The starting design is a nanobody modelled against a sigma-70 region 4.2 domain, from an RNA polymerase-associated protein of Tuwongella immobilis.

Target: MEESEWARLLKPLTPHQRKILSLRYRIGLSEKEVAIMLGLSESTIGTTCAHCIRELRSLFSHTNTRLAAAS

Starting nanobody: QVQLVESGGGLVRTGGSLRLSCAASGSISGSILTKWYRQAPGLQREWIATIYPDGSTDYASSVEGRFTGSRENEETVYLYLNNLEPEDTAVYYCEVISLEEVKRYWGQGTQVTVSS

This is the structural model for those sequences.
């Protein structure tokens, strides 16, 4: 997915949430790697990703296509 | 255009040591995470080490205890390869991810050849 398409899909999220999702799914870092880089727990990264994906799915429920990221 | 340059590769005998370096050709903003990979002919690229901004490290089991990563400064990371074996023969690459830019950079690789 192009970086500009990625940024548009994540626009509804906060800058903090966008950074987490981008590091996890666009760059492809593990939960552990993102957690260490940001000074957070792995569970916080996992919970944040799950919450954000659910919110994005909800916002795009009638027009959703390739919103889901790999788990 | 920032490029990473790996250096320090070469030919060494089994049991020998090398020090690889990974240096940026320009500035990369913010905290960086450096990862080392290697690729032998005909095989897939294999992750071998991660050096975090705080200096902590993780290693693949195949190299743990023999390889040591360290950060010298914001632009340069080393990978010390000790007790080298012929199976360590590969092209070694560094990858840098910038936290602030949310962007990755790759090097062109440096050849390590371990002879019997």

Residues are numbered sequentially along each chain, without an antibody numbering scheme. All structures are predictions, and every change in binding is calculated from them rather than measured.

The nanobody sits on a largely helical surface. In CDR1, Leu33 rests on target Met37, and Lys35 forms a salt bridge with target Glu33. In CDR2, Tyr52 lies against target Glu33 and Ile36, Pro53 meets target Met37, and Asp58 pairs with target Lys32.

CDR3 sets Ile97 against target Ile27 and Leu29, and Leu99 against target Met37 and Leu38. Val102 contacts target Lys19, Ser22 and Leu23, while its backbone hydrogen-bonds to target Arg26. Arg104 leans on target Ile27 and hydrogen-bonds to its backbone.

Each candidate adds replacements to the incumbent, the best design so far, and is compared with it.

## Candidate 1: positions 31, 33 and 97

With p.Ser31Asn, p.Leu33Asn and p.Ile97Leu, the nanobody is predicted to bind much more weakly. No reliable pose emerges, so the new contacts are unknown. Ser31 only grazes target Met37, whereas Leu33 and Ile97 cover hydrophobic target side chains. Polar asparagine at 33 may suit Met37 poorly, and leucine reshapes position 97, but their effects cannot be separated. The starting design remains the incumbent.

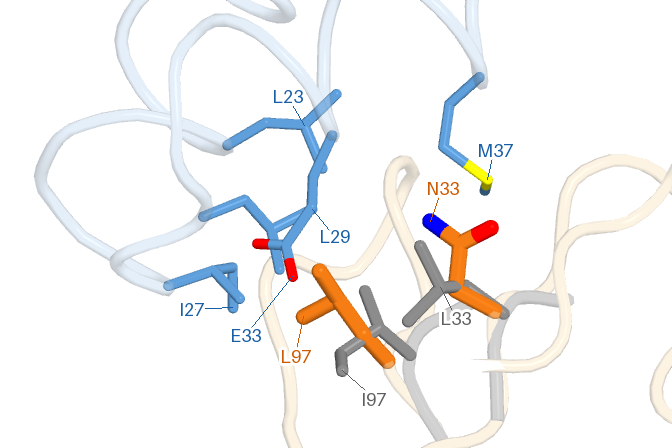
Replacements p.Ile97Leu and p.Leu33Asn, laid onto the earlier pose near target Ile27, Leu29 and Met37, with old side chains gray, new ones orange and target residues blue. Here and below, any dashes link polar atoms that lie close in one sampled model; only those that persist from model to model count as bonds in the text.

## Candidate 2: positions 33, 58 and 102

Combining p.Leu33Phe, p.Asp58Gln and p.Val102Tyr gives what is expected to be a far weaker binder, again without a trustworthy pose. Neutral glutamine cannot reproduce the salt bridge to target Lys32. The aromatic rings may also crowd sites where smaller side chains meet target Met37 and Leu23. The incumbent stays.

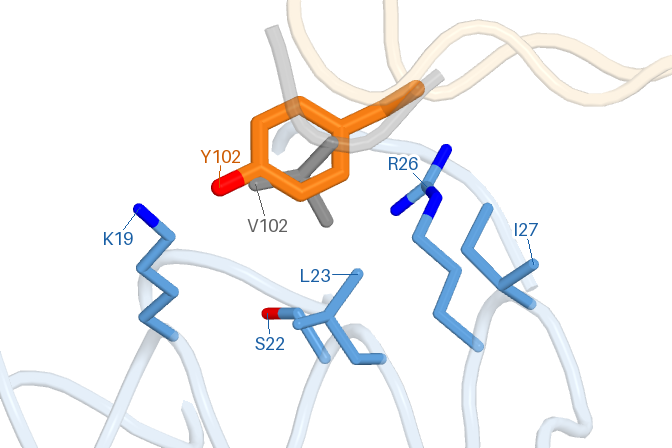
Replacement p.Val102Tyr, with target Lys19, Ser22, Leu23, Arg26 and Ile27.

## Candidate 3: positions 53 and 103

The pair p.Pro53Asn and p.Lys103Glu is predicted to bind more tightly. Asn53 keeps proline's contact with target Met37 and adds a hydrogen bond to its backbone, which proline has no donor to make. Position 103 goes from brushing target Ile27 to placing a negative charge near target Glu3, normally an unfavorable arrangement. Asn53 is therefore the likelier source of the gain, though it is not tested alone. Both replacements enter the incumbent.

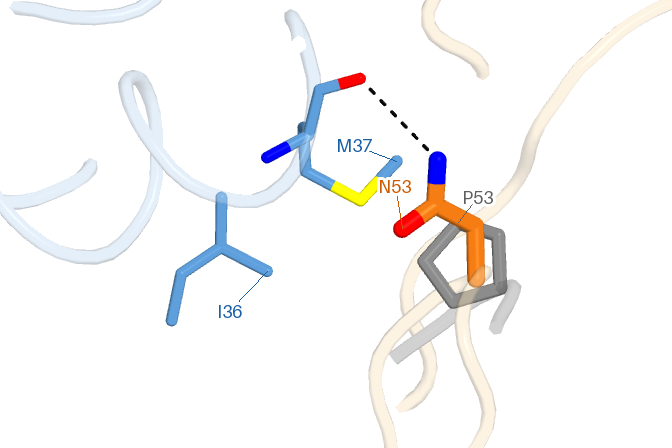
Replacement p.Pro53Asn beside target Ile36 and Met37.

## Candidate 4: positions 52 and 100

A much weaker binder is expected from p.Tyr52Trp with p.Glu100Lys. The model cannot place it with confidence. Tryptophan may be too broad for the space tyrosine occupies against target Glu33 and Ile36. Glu100 only skims target Lys19, but reversing its charge could introduce repulsion. Neither replacement is kept.

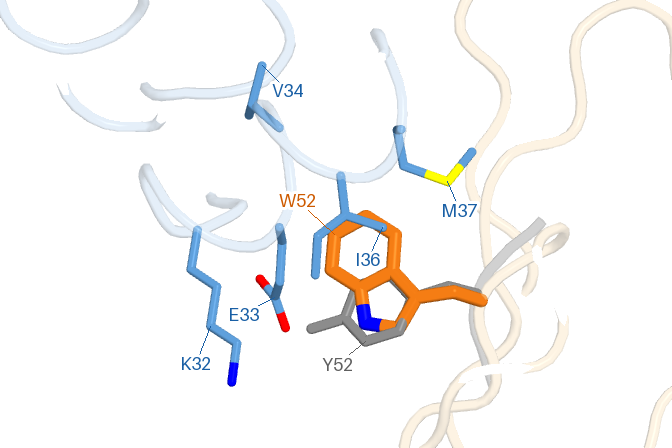
Replacement p.Tyr52Trp, laid onto the earlier pose among target Lys32, Glu33, Val34, Ile36 and Met37.

## Candidate 5: positions 53 and 104

This candidate, carrying p.Asn53Phe and p.Arg104Met, is predicted to bind more weakly. Phe53 still rests on target Met37 and Met104 on target Ile27, but neither can donate the side-chain hydrogen bond its predecessor makes to the target backbone. Hydrophobic contact apparently fails to compensate for at least one of these losses. The incumbent is unchanged.

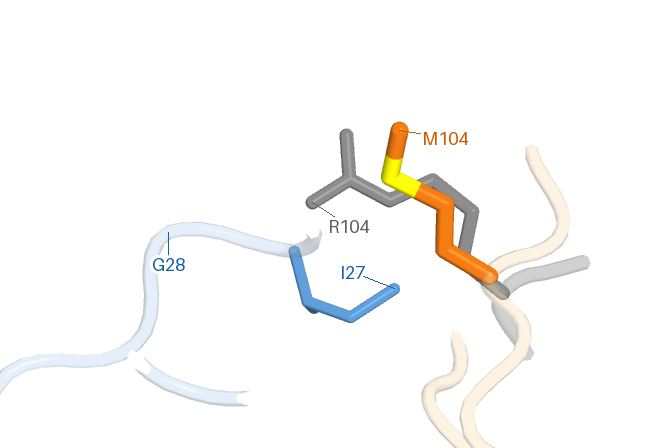
Replacement p.Arg104Met next to target Ile27 and Gly28.

## Candidate 6: positions 53 and 97

Together, p.Asn53Arg and p.Ile97Glu are expected to make a far weaker binder, for which no dependable pose is found. Glutamate brings charge to a site facing target Ile27 and Leu29, where shedding water would be costly. Arginine may be too long to reproduce asparagine's bond to the backbone of target Met37. Both are discarded.

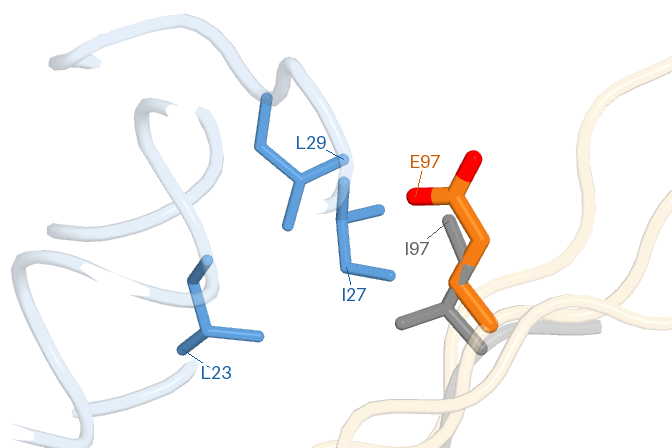
Replacement p.Ile97Glu, with target Leu23, Ile27 and Leu29.

## Candidate 7: positions 53 and 97

With p.Asn53Gln and p.Ile97Ala, the design is predicted to bind more weakly. Glutamine has the same amide as asparagine, yet makes no lasting target contact, suggesting that reach matters. Ala97 retains target Leu29 but no longer reaches target Ile27. Extra packing by the binder's Leu33 and Lys35 does not make up the difference, and the incumbent stands.

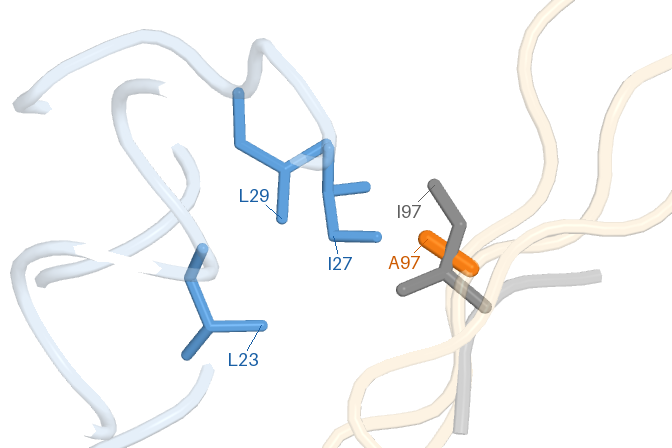
Replacement p.Ile97Ala facing target Leu23, Ile27 and Leu29.

## Candidate 8: positions 31 and 52

The candidate with p.Ser31Val and p.Tyr52Val is expected to be a much weaker binder. Val31 settles against target Met37, which serine only grazes. Val52, however, keeps target Ile36 while losing target Glu33, which the binder's Leu33 now touches. Neighboring Asn53 also loses its hold on target Met37, so the tyrosine ring may help position CDR2. Nothing is carried forward.

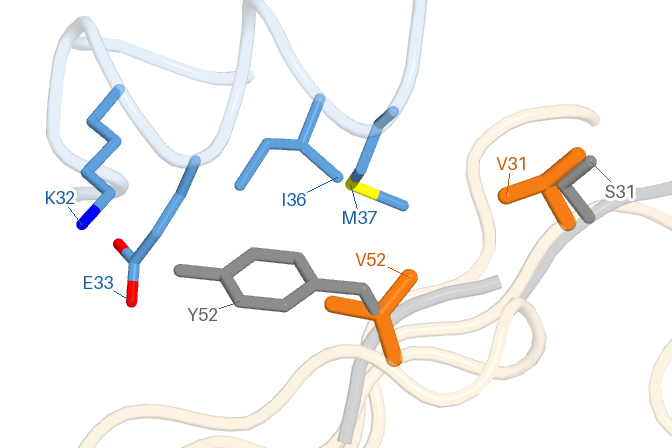
Replacements p.Tyr52Val and p.Ser31Val near target Lys32, Glu33, Ile36 and Met37.

## Candidate 9: positions 52 and 102

Introducing p.Tyr52Lys and p.Val102Ile yields a design predicted to bind far more weakly. Despite its positive charge, Lys52 makes no salt bridge with target Glu33 and retains only target Ile36. Asn53 again loses its hydrogen bond, consistent with a supporting role for tyrosine. Ile102 preserves the backbone bond to target Arg26 but trades target Leu23 for Lys19. The incumbent holds.

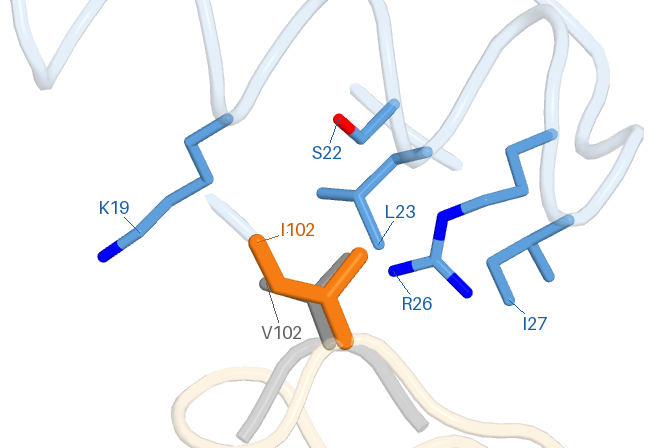
Replacement p.Val102Ile among target Lys19, Ser22, Leu23, Arg26 and Ile27.

## Candidate 10: positions 35 and 103

A weaker binder is expected when p.Lys35Tyr accompanies p.Glu103Met. Tyr35 lies against target Glu33 and hydrogen-bonds to it, but the salt bridge is gone. Met103 removes the like-charge pairing with target Glu3, and the binder's Leu33 gains target Leu29. Since those changes look helpful, the missing salt bridge is the likelier cost. Neither replacement is retained.

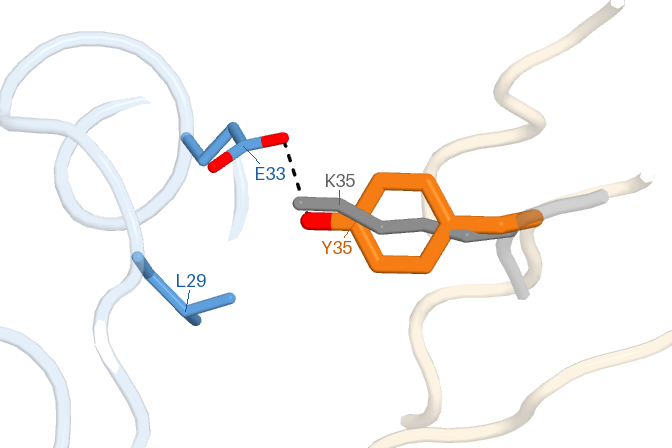
Replacement p.Lys35Tyr beside target Leu29 and Glu33.

## Candidate 11: positions 31 and 99

Carrying p.Ser31Asn and p.Leu99Val, the nanobody is predicted to bind more tightly. Asn31 turns a glancing contact into a hydrogen bond to the backbone of target Met37. Val99 keeps target Leu23 and Met37 but gives up Leu38, while the binder's Glu100 gains a salt bridge with target Lys19. The new polar contacts plausibly outweigh the lost packing. Asn31 also appears in candidate 1, showing how a combination can mask a workable replacement. This becomes the incumbent.

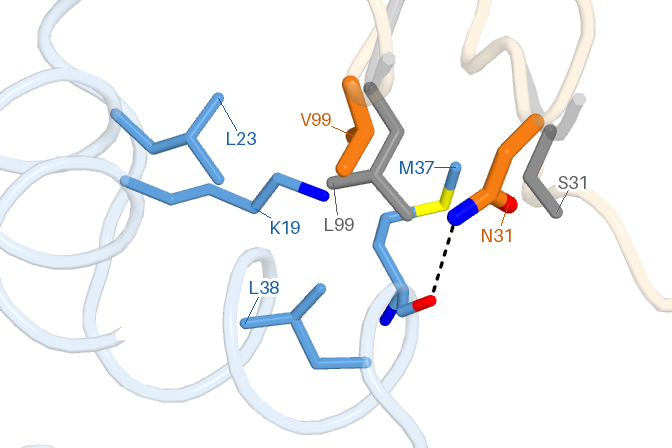
Replacements p.Leu99Val and p.Ser31Asn, with target Lys19, Leu23, Met37 and Leu38.

## Candidate 12: positions 32, 57 and 98

The combination of p.Ile32Leu, p.Thr57Val and p.Ser98Asp is expected to be a stronger binder. Position 32 only brushes target Met37 before and after, and positions 57 and 98 make no persistent target contact. The binder's Val99 now reaches target Leu38, perhaps through a shift in the loop, but direct contacts leave the gain largely unexplained. All three join the incumbent.

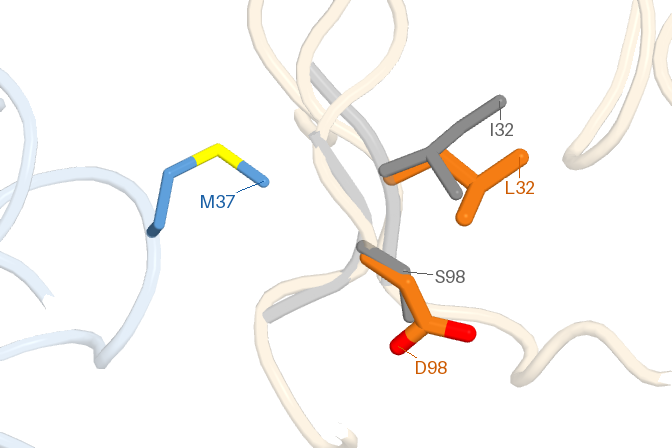
Replacements p.Ile32Leu and p.Ser98Asp, with target Met37.

## Candidate 13: positions 97 and 99

With p.Ile97Arg and p.Val99Ala, the design is predicted to bind much more weakly. Arg97 still meets target Ile27 and Leu29 and adds a hydrogen bond to the Ile27 backbone, but brings charge to a hydrophobic patch. Ala99 keeps target Met37 while losing Leu23 and Leu38. The binder's Leu33, Tyr52 and Arg104 also give up packing, though Leu33 gains target Glu33. The new bond apparently cannot offset the poorer fit, and the incumbent stays.

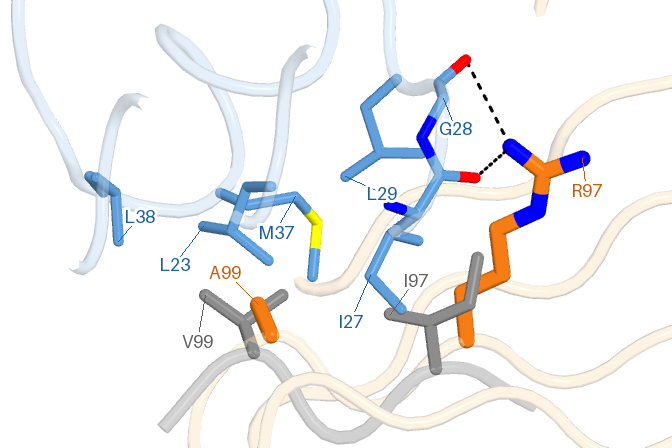
Replacements p.Val99Ala and p.Ile97Arg near target Leu23, Ile27, Leu29, Met37 and Leu38.

## Candidate 14: positions 28, 101 and 104

The candidate bearing p.Ile28Leu, p.Glu101Arg and p.Arg104Ala is predicted to bind about as tightly as the incumbent. Positions 28 and 101 stay clear of steady target contact. Ala104 loses the hydrogen bond and most of the contact with target Ile27, while the binder's Thr50 gains a hydrogen bond and packing with target Glu33. Arg104 may thus be dispensable or compensated for, which points toward Asn53 as the costlier loss in candidate 5. The incumbent is retained.

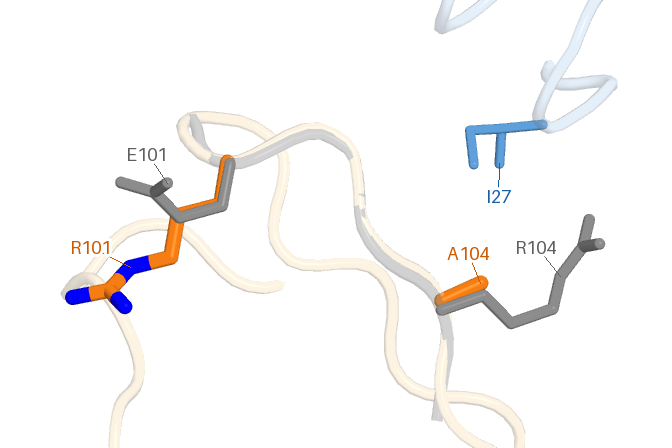
Replacements p.Arg104Ala and p.Glu101Arg, with target Ile27.

## Candidate 15: positions 99, 100 and 102

Together, p.Val99Leu, p.Glu100His and p.Val102Tyr are expected to give a weaker binder. Leu99 misses target Leu38, and His100 loses the salt bridge with target Lys19. Tyr102 spreads across more of the target but forfeits the backbone bond to target Arg26. The binder's Asn31 loses its hydrogen bond, and Ile97 and Arg104 lose packing, suggesting that the interface shifts to accommodate the changes. None is kept.

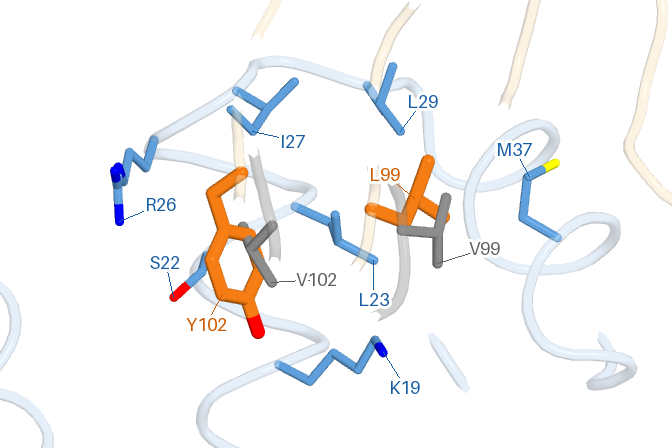
Replacements p.Val102Tyr and p.Val99Leu among target Lys19, Ser22, Leu23, Arg26, Ile27 and Met37.

## Candidate 16: positions 58, 97 and 102

The design with p.Asp58Asn, p.Ile97Leu and p.Val102Ile is predicted to bind more weakly. Leu97 preserves contact with target Ile27 and Leu29, and Ile102 extends its packing while keeping the backbone bond to target Arg26. Neutral Asn58, however, lets go of target Lys32, and the binder's Val99 slips off target Leu38. The lost salt bridge is a plausible cause, although it is not isolated. The incumbent remains.

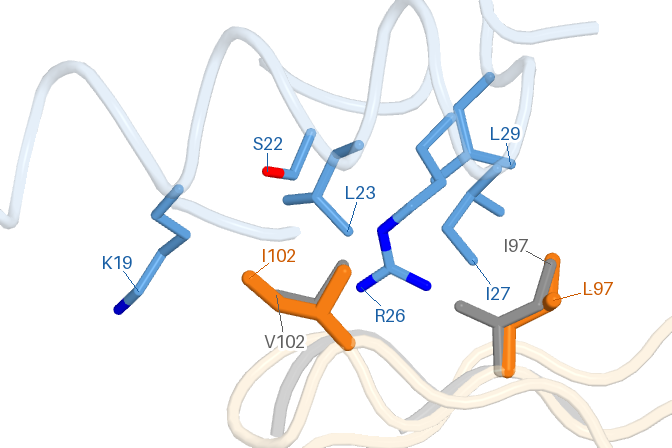
Replacements p.Val102Ile and p.Ile97Leu near target Lys19, Ser22, Leu23, Arg26, Ile27 and Leu29.

## The resulting design

Candidate 12 is the best overall. It has a confidently modelled interface and is predicted to bind much more tightly than the starting design. It carries p.Ser31Asn, p.Ile32Leu, p.Pro53Asn, p.Thr57Val, p.Ser98Asp, p.Leu99Val and p.Lys103Glu.

Final nanobody: QVQLVESGGGLVRTGGSLRLSCAASGSISGNLLTKWYRQAPGLQREWIATIYNDGSVDYASSVEGRFTGSRENEETVYLYLNNLEPEDTAVYYCEVIDVEEVERYWGQGTQVTVSS

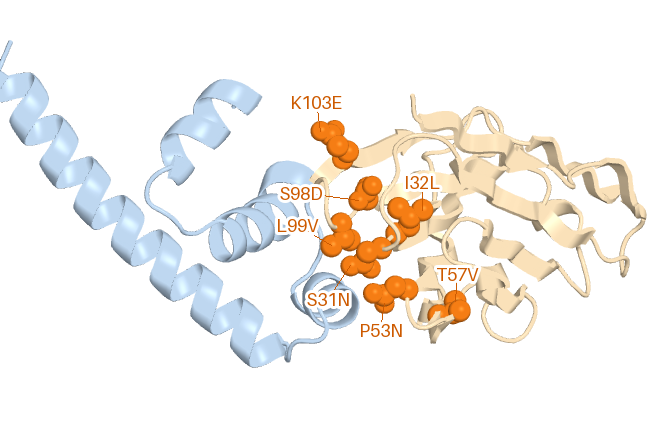
The whole final complex, with the target pale blue, the binder pale orange and side chains that differ from the start as orange spheres.

Because replacements come in groups, preferences at single positions are inferences. The predictions favor moderately sized aliphatic side chains at binder Leu33, Ile97, Val99 and Val102, covering target Leu23, Ile27, Leu29, Met37 and Leu38, with the Val102 backbone bonded to target Arg26. They favor tyrosine at binder position 52, against target Glu33, Ile36 and Met37, and short amides at 31 and 53 that hydrogen-bond to the Met37 backbone.

Around this core, they favor complementary charges: binder Lys35 with target Glu33, binder Asp58 with target Lys32, and binder Glu100 with target Lys19. Binder Arg104 appears more negotiable, and Glu103 is tolerated with no evident benefit. On these predictions, a binder should avoid charge at 97, alanine at 97 or 99, extra bulk at 102, longer side chains at 53, and replacements that remove Tyr52 or break the salt bridges.